User: The target is phosphopantetheine adenylyltransferase from Gammaproteobacteria.

Target sequence: MSTKAIYPGTFDPITNGHIDIVTRAASMFDKVVLAIAASPSKKPMFSLDERIALAEQATAHLVNVEVIGFQ

Starting nanobody, numbered sequentially: EVQLVESGGRLVRTGGSLRLSCAASGDISSIYYIGWFRQAPGKEREVVAEINVRTGKAWHADFVKGRFTISRDNAKNTVYLQMNSLKPEDTAVYYCAAITISGLTLDYAHWGQGTQVTVSS

Here is the predicted structure of the unmutated complex.
């Protein structure tokens, strides 16, 4: 089994609507990656590191979800 | 393309009630979530409530639970925010925004222009 889904976004911060979508994806795919964009032009409320940490906390109950940052 | 238009914001007294509307047009079949956000002067924008427009499942921020209710009318392509027991700290511009299934992103990428809610003491 090798299915993977990748969901890019700003996640500033991750919301319950986002978590619902990711939870459904986690039941359908072997791996789900949340790819958090740095997005400096959007002047996010939280730093990239903060958004990663919040997303990791929010999805910690999903064993096949990984959070990464990108530029 | 998706377009969202908010309406219903006005001046109300503390303890009053108000219903905001978010009318969607364009490629509405692509809309997956609609959320209500608010931003007071000098403060960060914050999520108030969210609804899956396909299932009706809804979430409300803790600071509005018991007072605000998000709902949908899919026949009218409209999402509502019923606001009861309003407080001066609810004064803000309220925006609706949508997540669509296009592009496989989870961003709230489609925003309305906002509607002003002012709660007087």
């Amino acid at each position: 089994m090798s299915t993977k889904a990748i969901y890019p976004g700003t996640f500033d911060p991750i919301t319950n609507g986002h978590i619902d979508i990711v939870t459904r994806a986690a039941s359908m795919f072997d791996k789900v990656v949340l790819a958090i964009a740095a997005s400096p032009s959007k002047k996010p409320m939280f730093s990239l590191d903060e958004r990663i940490a919040l997303a990791e906390q929010a999805t910690a109950h999903l064993v096949n979800v990984e959070v990464i940052g990108f530029q | 393309e998706v377009q969202l238009v908010e309406s219903g914001g006005r001046l109300v007294r503390t303890g009053g009630s108000l219903r905001l509307s978010c009318a969607a047009s364009g490629d509405i079949s692509s809309i997956y979530y609609i959320g209500w956000f608010r931003q007071a002067p000098g403060k960060e924008r914050e999520v108030v409530a969210e609804i899956n427009v396909r299932t009706g499942k809804a979430w409300h921020a803790d600071f509005v639970k018991g007072r605000f209710t998000i709902s949908r009318d899919n026949a009218k392509n409209t999402v509502y925010l019923q606001m009861n027991s309003l407080k001066p700290e609810d004064t803000a511009v309220y925006y609706c925004a949508a997540i669509t299934i296009s592009g496989l992103t989870l961003d709230y990428a489609h925003w309305g222009q906002g509607t002003q809610v002012t709660v007087s003491s």

Reply: Every structure and outcome here comes from prediction, with no affinity measured.

User: What does Y33D do in the binder's CDR1?

Reply: It gives a predicted loss. An aromatic ring becomes a short, acidic side chain, but neither version docks reliably, so contacts cannot explain the result.

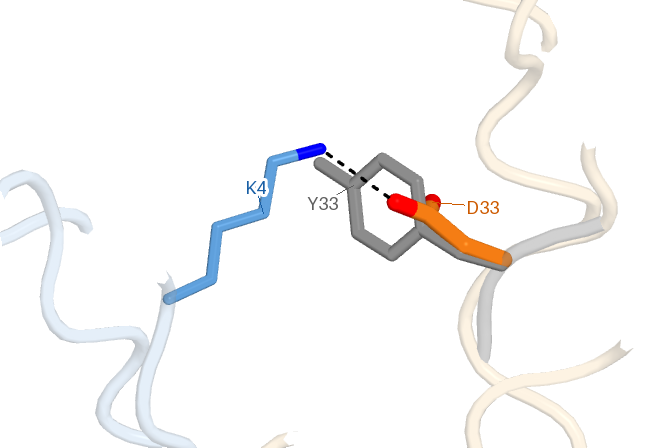
Y33D near target Lys4, with the old binder overlaid on the new pose, the old side chain gray, the new one orange and target residues blue. The close-ups each come from a single predicted structure, whose polar contacts are dashed; the text goes by what most predictions agree on, which may be fewer bonds.

User: How about V53I+K57R in CDR2?

Reply: The pair is predicted to weaken binding. Both mutations enlarge a side chain while keeping its character, hydrophobic at 53 and positive at 57. The binding mode stays uncertain, and their effects cannot be separated.

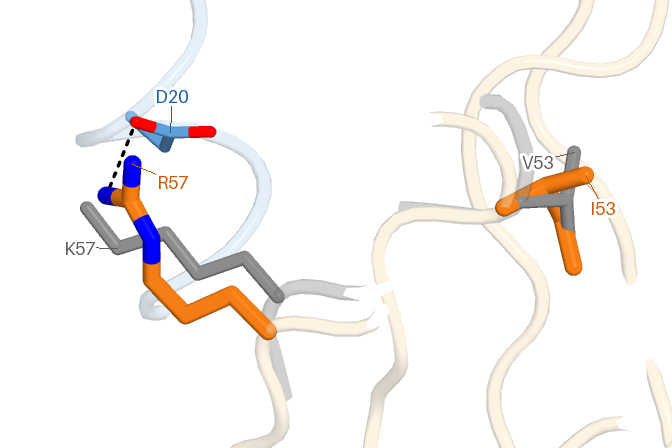
V53I+K57R with target Asp20.

User: What happens with Y33K?

Reply: This is a poorer predicted binder, again without a dependable pose. Since both charges lose to tyrosine, the position may prefer an uncharged or aromatic side chain.

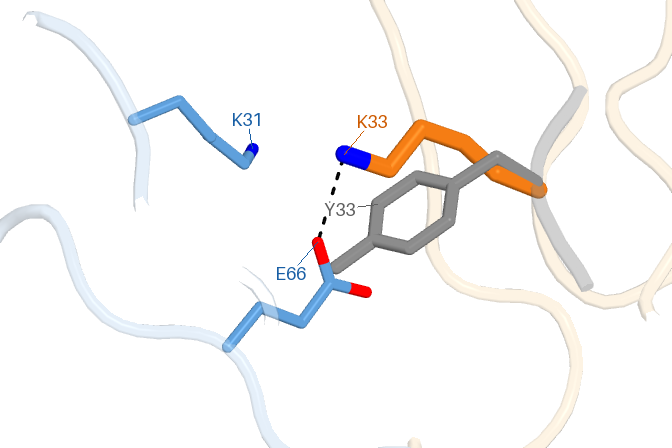
Y33K with target Lys31 and Glu66, the old binder overlaid on the new pose.

User: And Y32F+K57R?

Reply: Together they bring a predicted loss. CDR1 gives up a hydroxyl while CDR2 trades an amine for a guanidinium group. No trustworthy interface emerges, and neither mutation can be blamed alone.

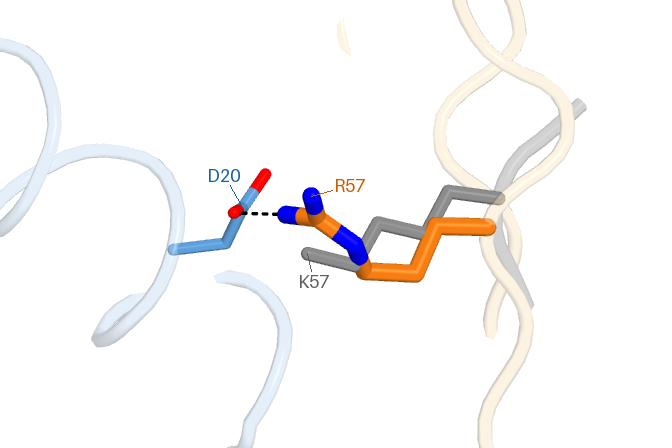
K57R beside target Asp20.

User: What does L106E do in CDR3?

Reply: It is expected to make a weaker binder. Replacing leucine with a carboxylate could remove useful hydrophobic surface, though the docking is too uncertain to confirm that.

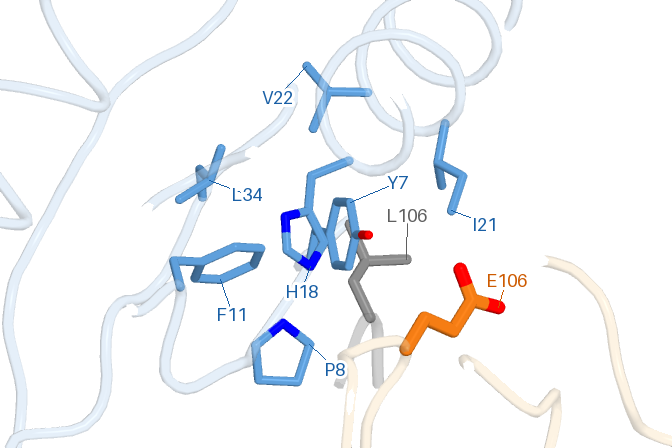
L106E among target residues including Tyr7, Phe11, His18 and Ile21.

User: How does T55S fare in CDR2?

Reply: Predicted binding is essentially unchanged. Serine keeps the hydroxyl and drops a methyl group, and the binder's placement remains unresolved. The starting sequence is still the best design so far.

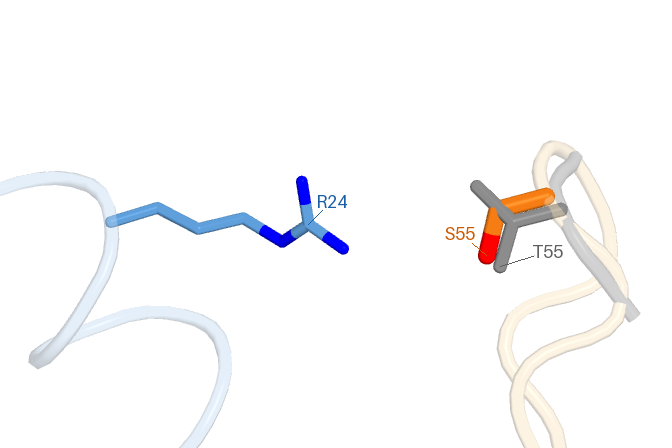
T55S near target Arg24.

User: What about T55D+K57R?

Reply: This round yields a predicted gain and becomes the best design so far. A credible pose appears, with salt bridges from binder Asp55 to target Arg24 and from binder Arg57 to target Asp20. Matching both charges on this helix plausibly helps, although Arg57 also lies near the target's positive Arg24. The round does not isolate either mutation.

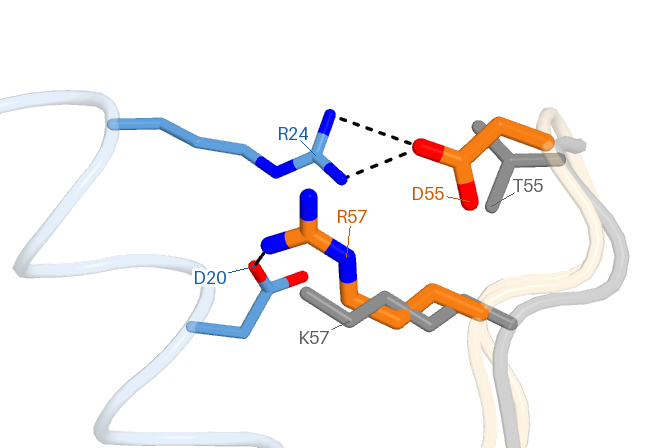
T55D+K57R with target Asp20 and Arg24.

User: On that background, what does Y33L do?

Reply: It is predicted to weaken binding. Binder Tyr33 rests against target Gly17, Asp20 and Ile21 and hydrogen-bonds to Asp20, whereas leucine leaves no reliable pose. Hydrophobicity alone seems insufficient to replace the ring and its hydroxyl.

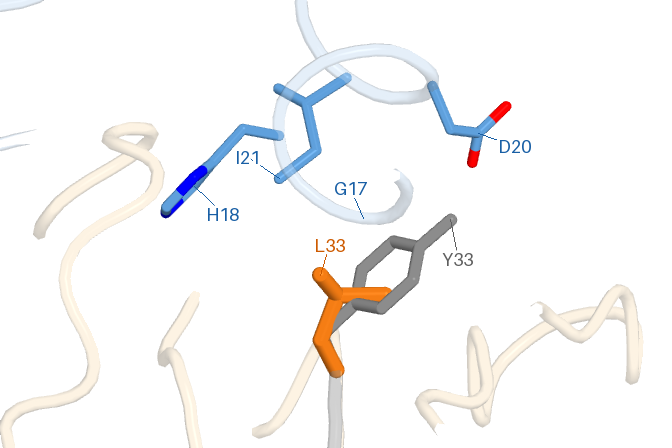
Y33L overlaid on the earlier pose, with target Gly17, His18, Asp20 and Ile21.

User: And Y108L in CDR3?

Reply: The result is a predicted loss. Binder Tyr108 only grazes target Thr15 and His18, yet docking becomes uncertain with leucine. Such light contacts do not readily explain the difference.

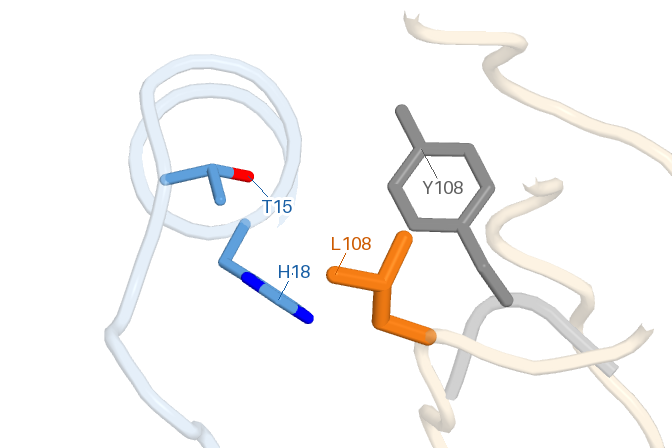
Y108L near target Thr15 and His18.

User: What follows from D55S?

Reply: A large predicted loss follows. Serine cannot preserve the salt bridge from binder Asp55 to target Arg24, and the pose is no longer dependable. Binder Arg57 is still present, which suggests that the acid was important to the earlier gain.

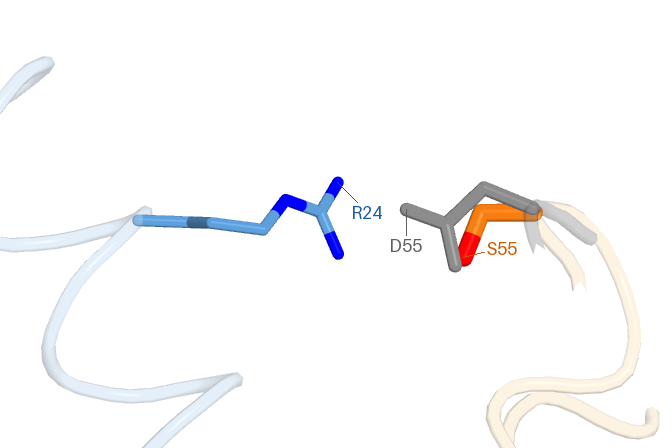
D55S beside target Arg24.

User: How about W59K in CDR2?

Reply: This is expected to be a much weaker binder. Binder Trp59 lies against target Asn16, while the lysine variant has no settled placement. A flexible, charged chain may be a poor substitute for a flat ring.

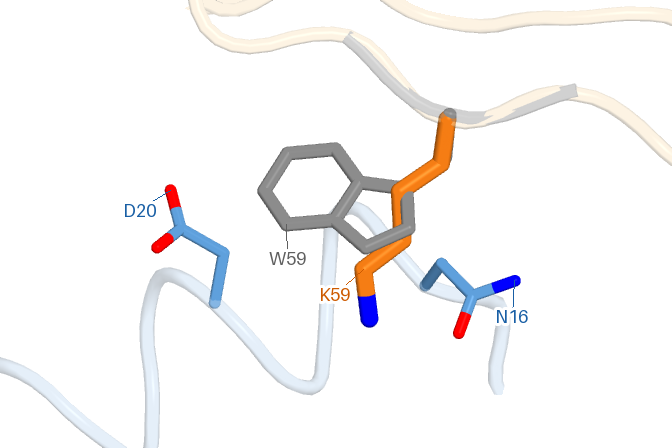
W59K overlaid on the earlier pose, with target Asn16 and Asp20.

User: And W59H?

Reply: It is predicted to strengthen binding greatly and joins the best design so far. Binder His59 sits against target Asn16 just as tryptophan does, so the contacts leave the gain unexplained. Given the lysine result, a compact, polar ring may suit this polar neighbor best.

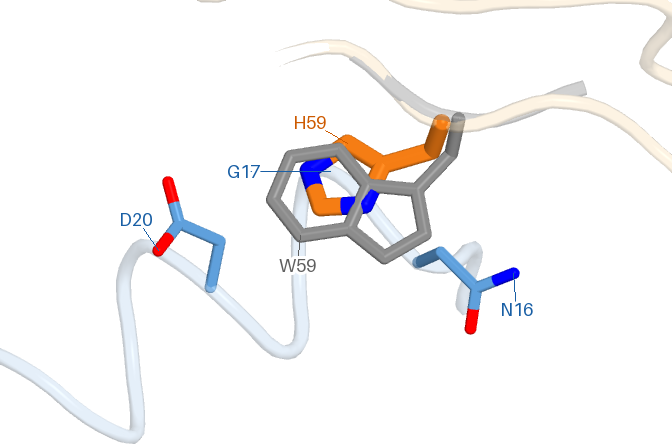
W59H with target Asn16, Gly17 and Asp20.

User: What does N52Y do in CDR2?

Reply: It makes a far poorer predicted binder. Binder Asn52 lightly brushes target Asp20 and Arg24, and with tyrosine the docking is unreliable. The bulky ring may crowd the neighboring salt bridges.

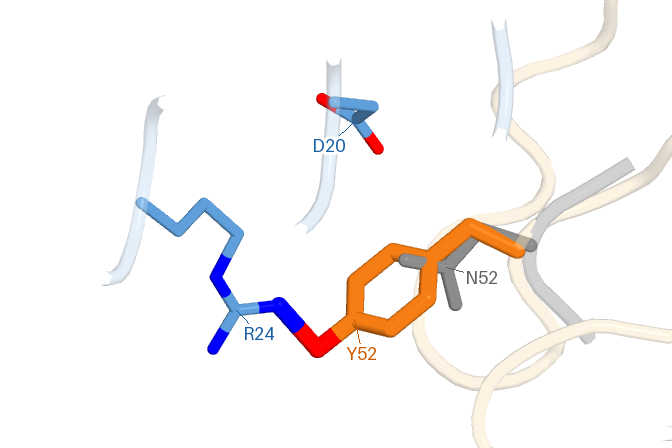
N52Y near target Asp20 and Arg24.

User: What about R57K, which restores the starting residue?

Reply: The reversal is a predicted gain and is carried forward. Binder Lys57 keeps the salt bridge to target Asp20 and adds packing against it, while remaining near the like charge of target Arg24. Lysine may simply fit better, and the result further suggests that T55D drove the gain from T55D+K57R.

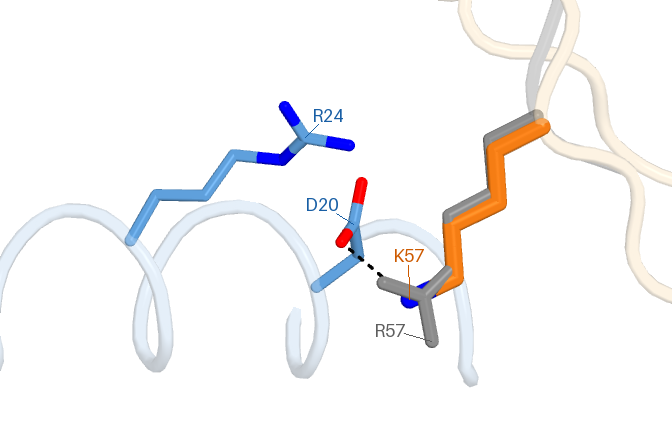
R57K with target Asp20 and Arg24.

User: How does T105F fare in CDR3?

Reply: Binding is predicted to weaken. Binder Thr105 contacts target Pro8, and phenylalanine reaches Gly9 as well. However, binder Leu106 loses its backbone hydrogen bond to target His18, and binder Asp107 loses its salt bridge to target Lys42. The ring may shift the loop, costing more than the extra packing returns.

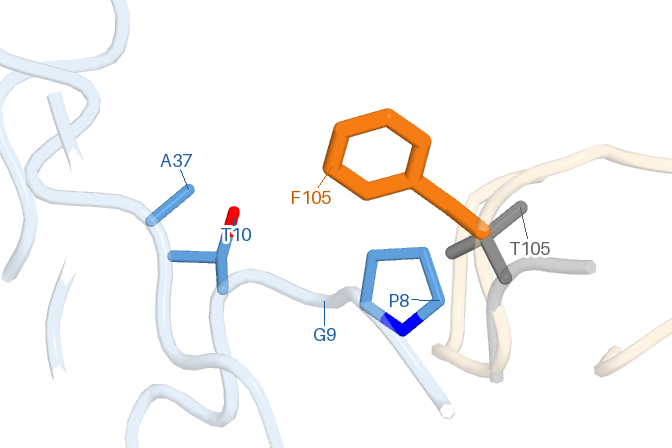
T105F with target Pro8, Gly9, Thr10 and Ala37.

User: What happens with N52D+L104V, in CDR2 and CDR3?

Reply: Predicted binding stays about level, so neither is kept. Binder Asp52 forms a salt bridge with target Arg24 but approaches the negative Asp20, effects that may cancel. Binder Val104 skims target Pro8, as leucine does. Elsewhere, binder His59 gains packing with target Asp20, while binder Glu50 loses packing with target Thr15.

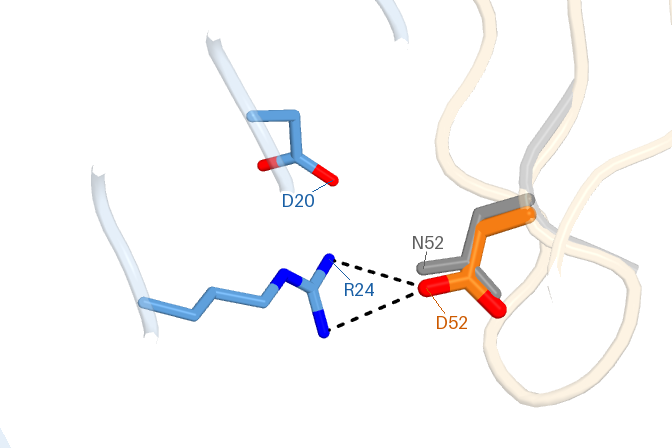
N52D with target Asp20 and Arg24.

User: And D107S in CDR3?

Reply: It causes a large predicted loss. Binder Asp107 nestles against target Gly9, hydrogen-bonds to the Thr10 backbone and pairs with Lys42. The serine variant has no convincing pose, probably because a short, neutral side chain cannot sustain that network.

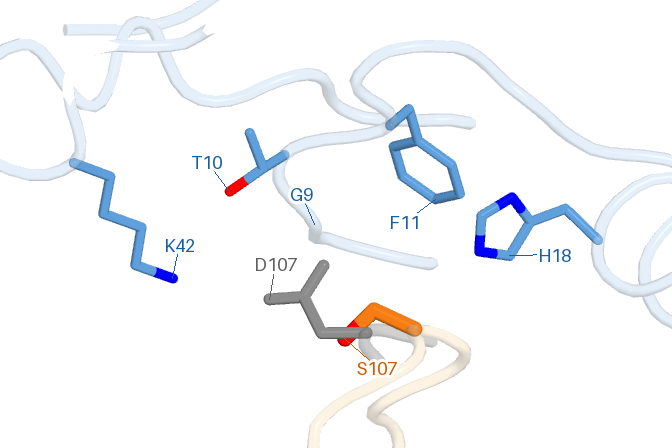
D107S among target residues including Gly9, Thr10 and Lys42.

User: Which design comes out best overall?

Reply: The nanobody carrying T55D+W59H, with position 57 back at lysine. It is expected to be a much stronger binder than the start, and its interface is modelled with confidence.

Final sequence: EVQLVESGGRLVRTGGSLRLSCAASGDISSIYYIGWFRQAPGKEREVVAEINVRDGKAHHADFVKGRFTISRDNAKNTVYLQMNSLKPEDTAVYYCAAITISGLTLDYAHWGQGTQVTVSS

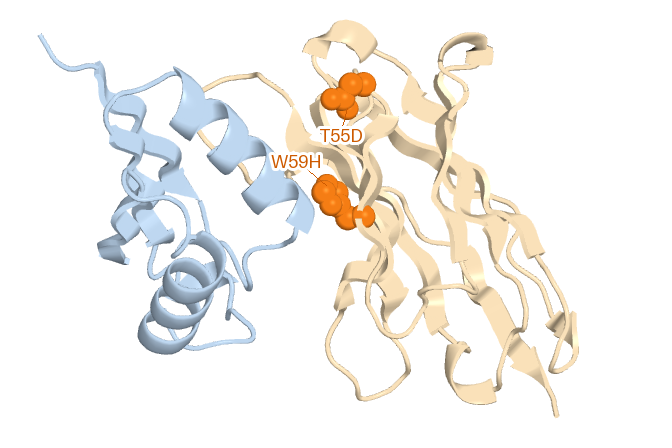
The whole final complex, with the target pale blue, the binder pale orange and the side chains changed by T55D+W59H as orange spheres.

User: What does this target want from a binder?

Reply: The predictions favor complementary charges along the target's helix: an acid at binder position 55 facing Arg24, and lysine in preference to arginine at 57 facing Asp20. Nearby, they favor tyrosine at binder position 33 to cover target Gly17 and Ile21 and hydrogen-bond to Asp20, and histidine's compact ring at 59 against target Asn16.

In CDR3, they favor aspartate at 107 for target Lys42 and the Thr10 backbone. Binder Leu106 supplies hydrophobic contact with target Tyr7, Phe11 and Ile21, while its backbone hydrogen-bonds to Pro8 and His18. Binder Tyr108, which leans on target His18 in the final model, is preferred over leucine. Binder Glu50 also hydrogen-bonds to target Thr15 and the Gly17 backbone, though no round tests its importance.

The predictions disfavor swapping the acids at binder positions 55 or 107 for serine, placing bulky rings at 52 or 105, and introducing lysine at 59, glutamate at 106 or either charge at 33. An added contact appears to help only when the surrounding hydrogen bonds and charge pairs survive it.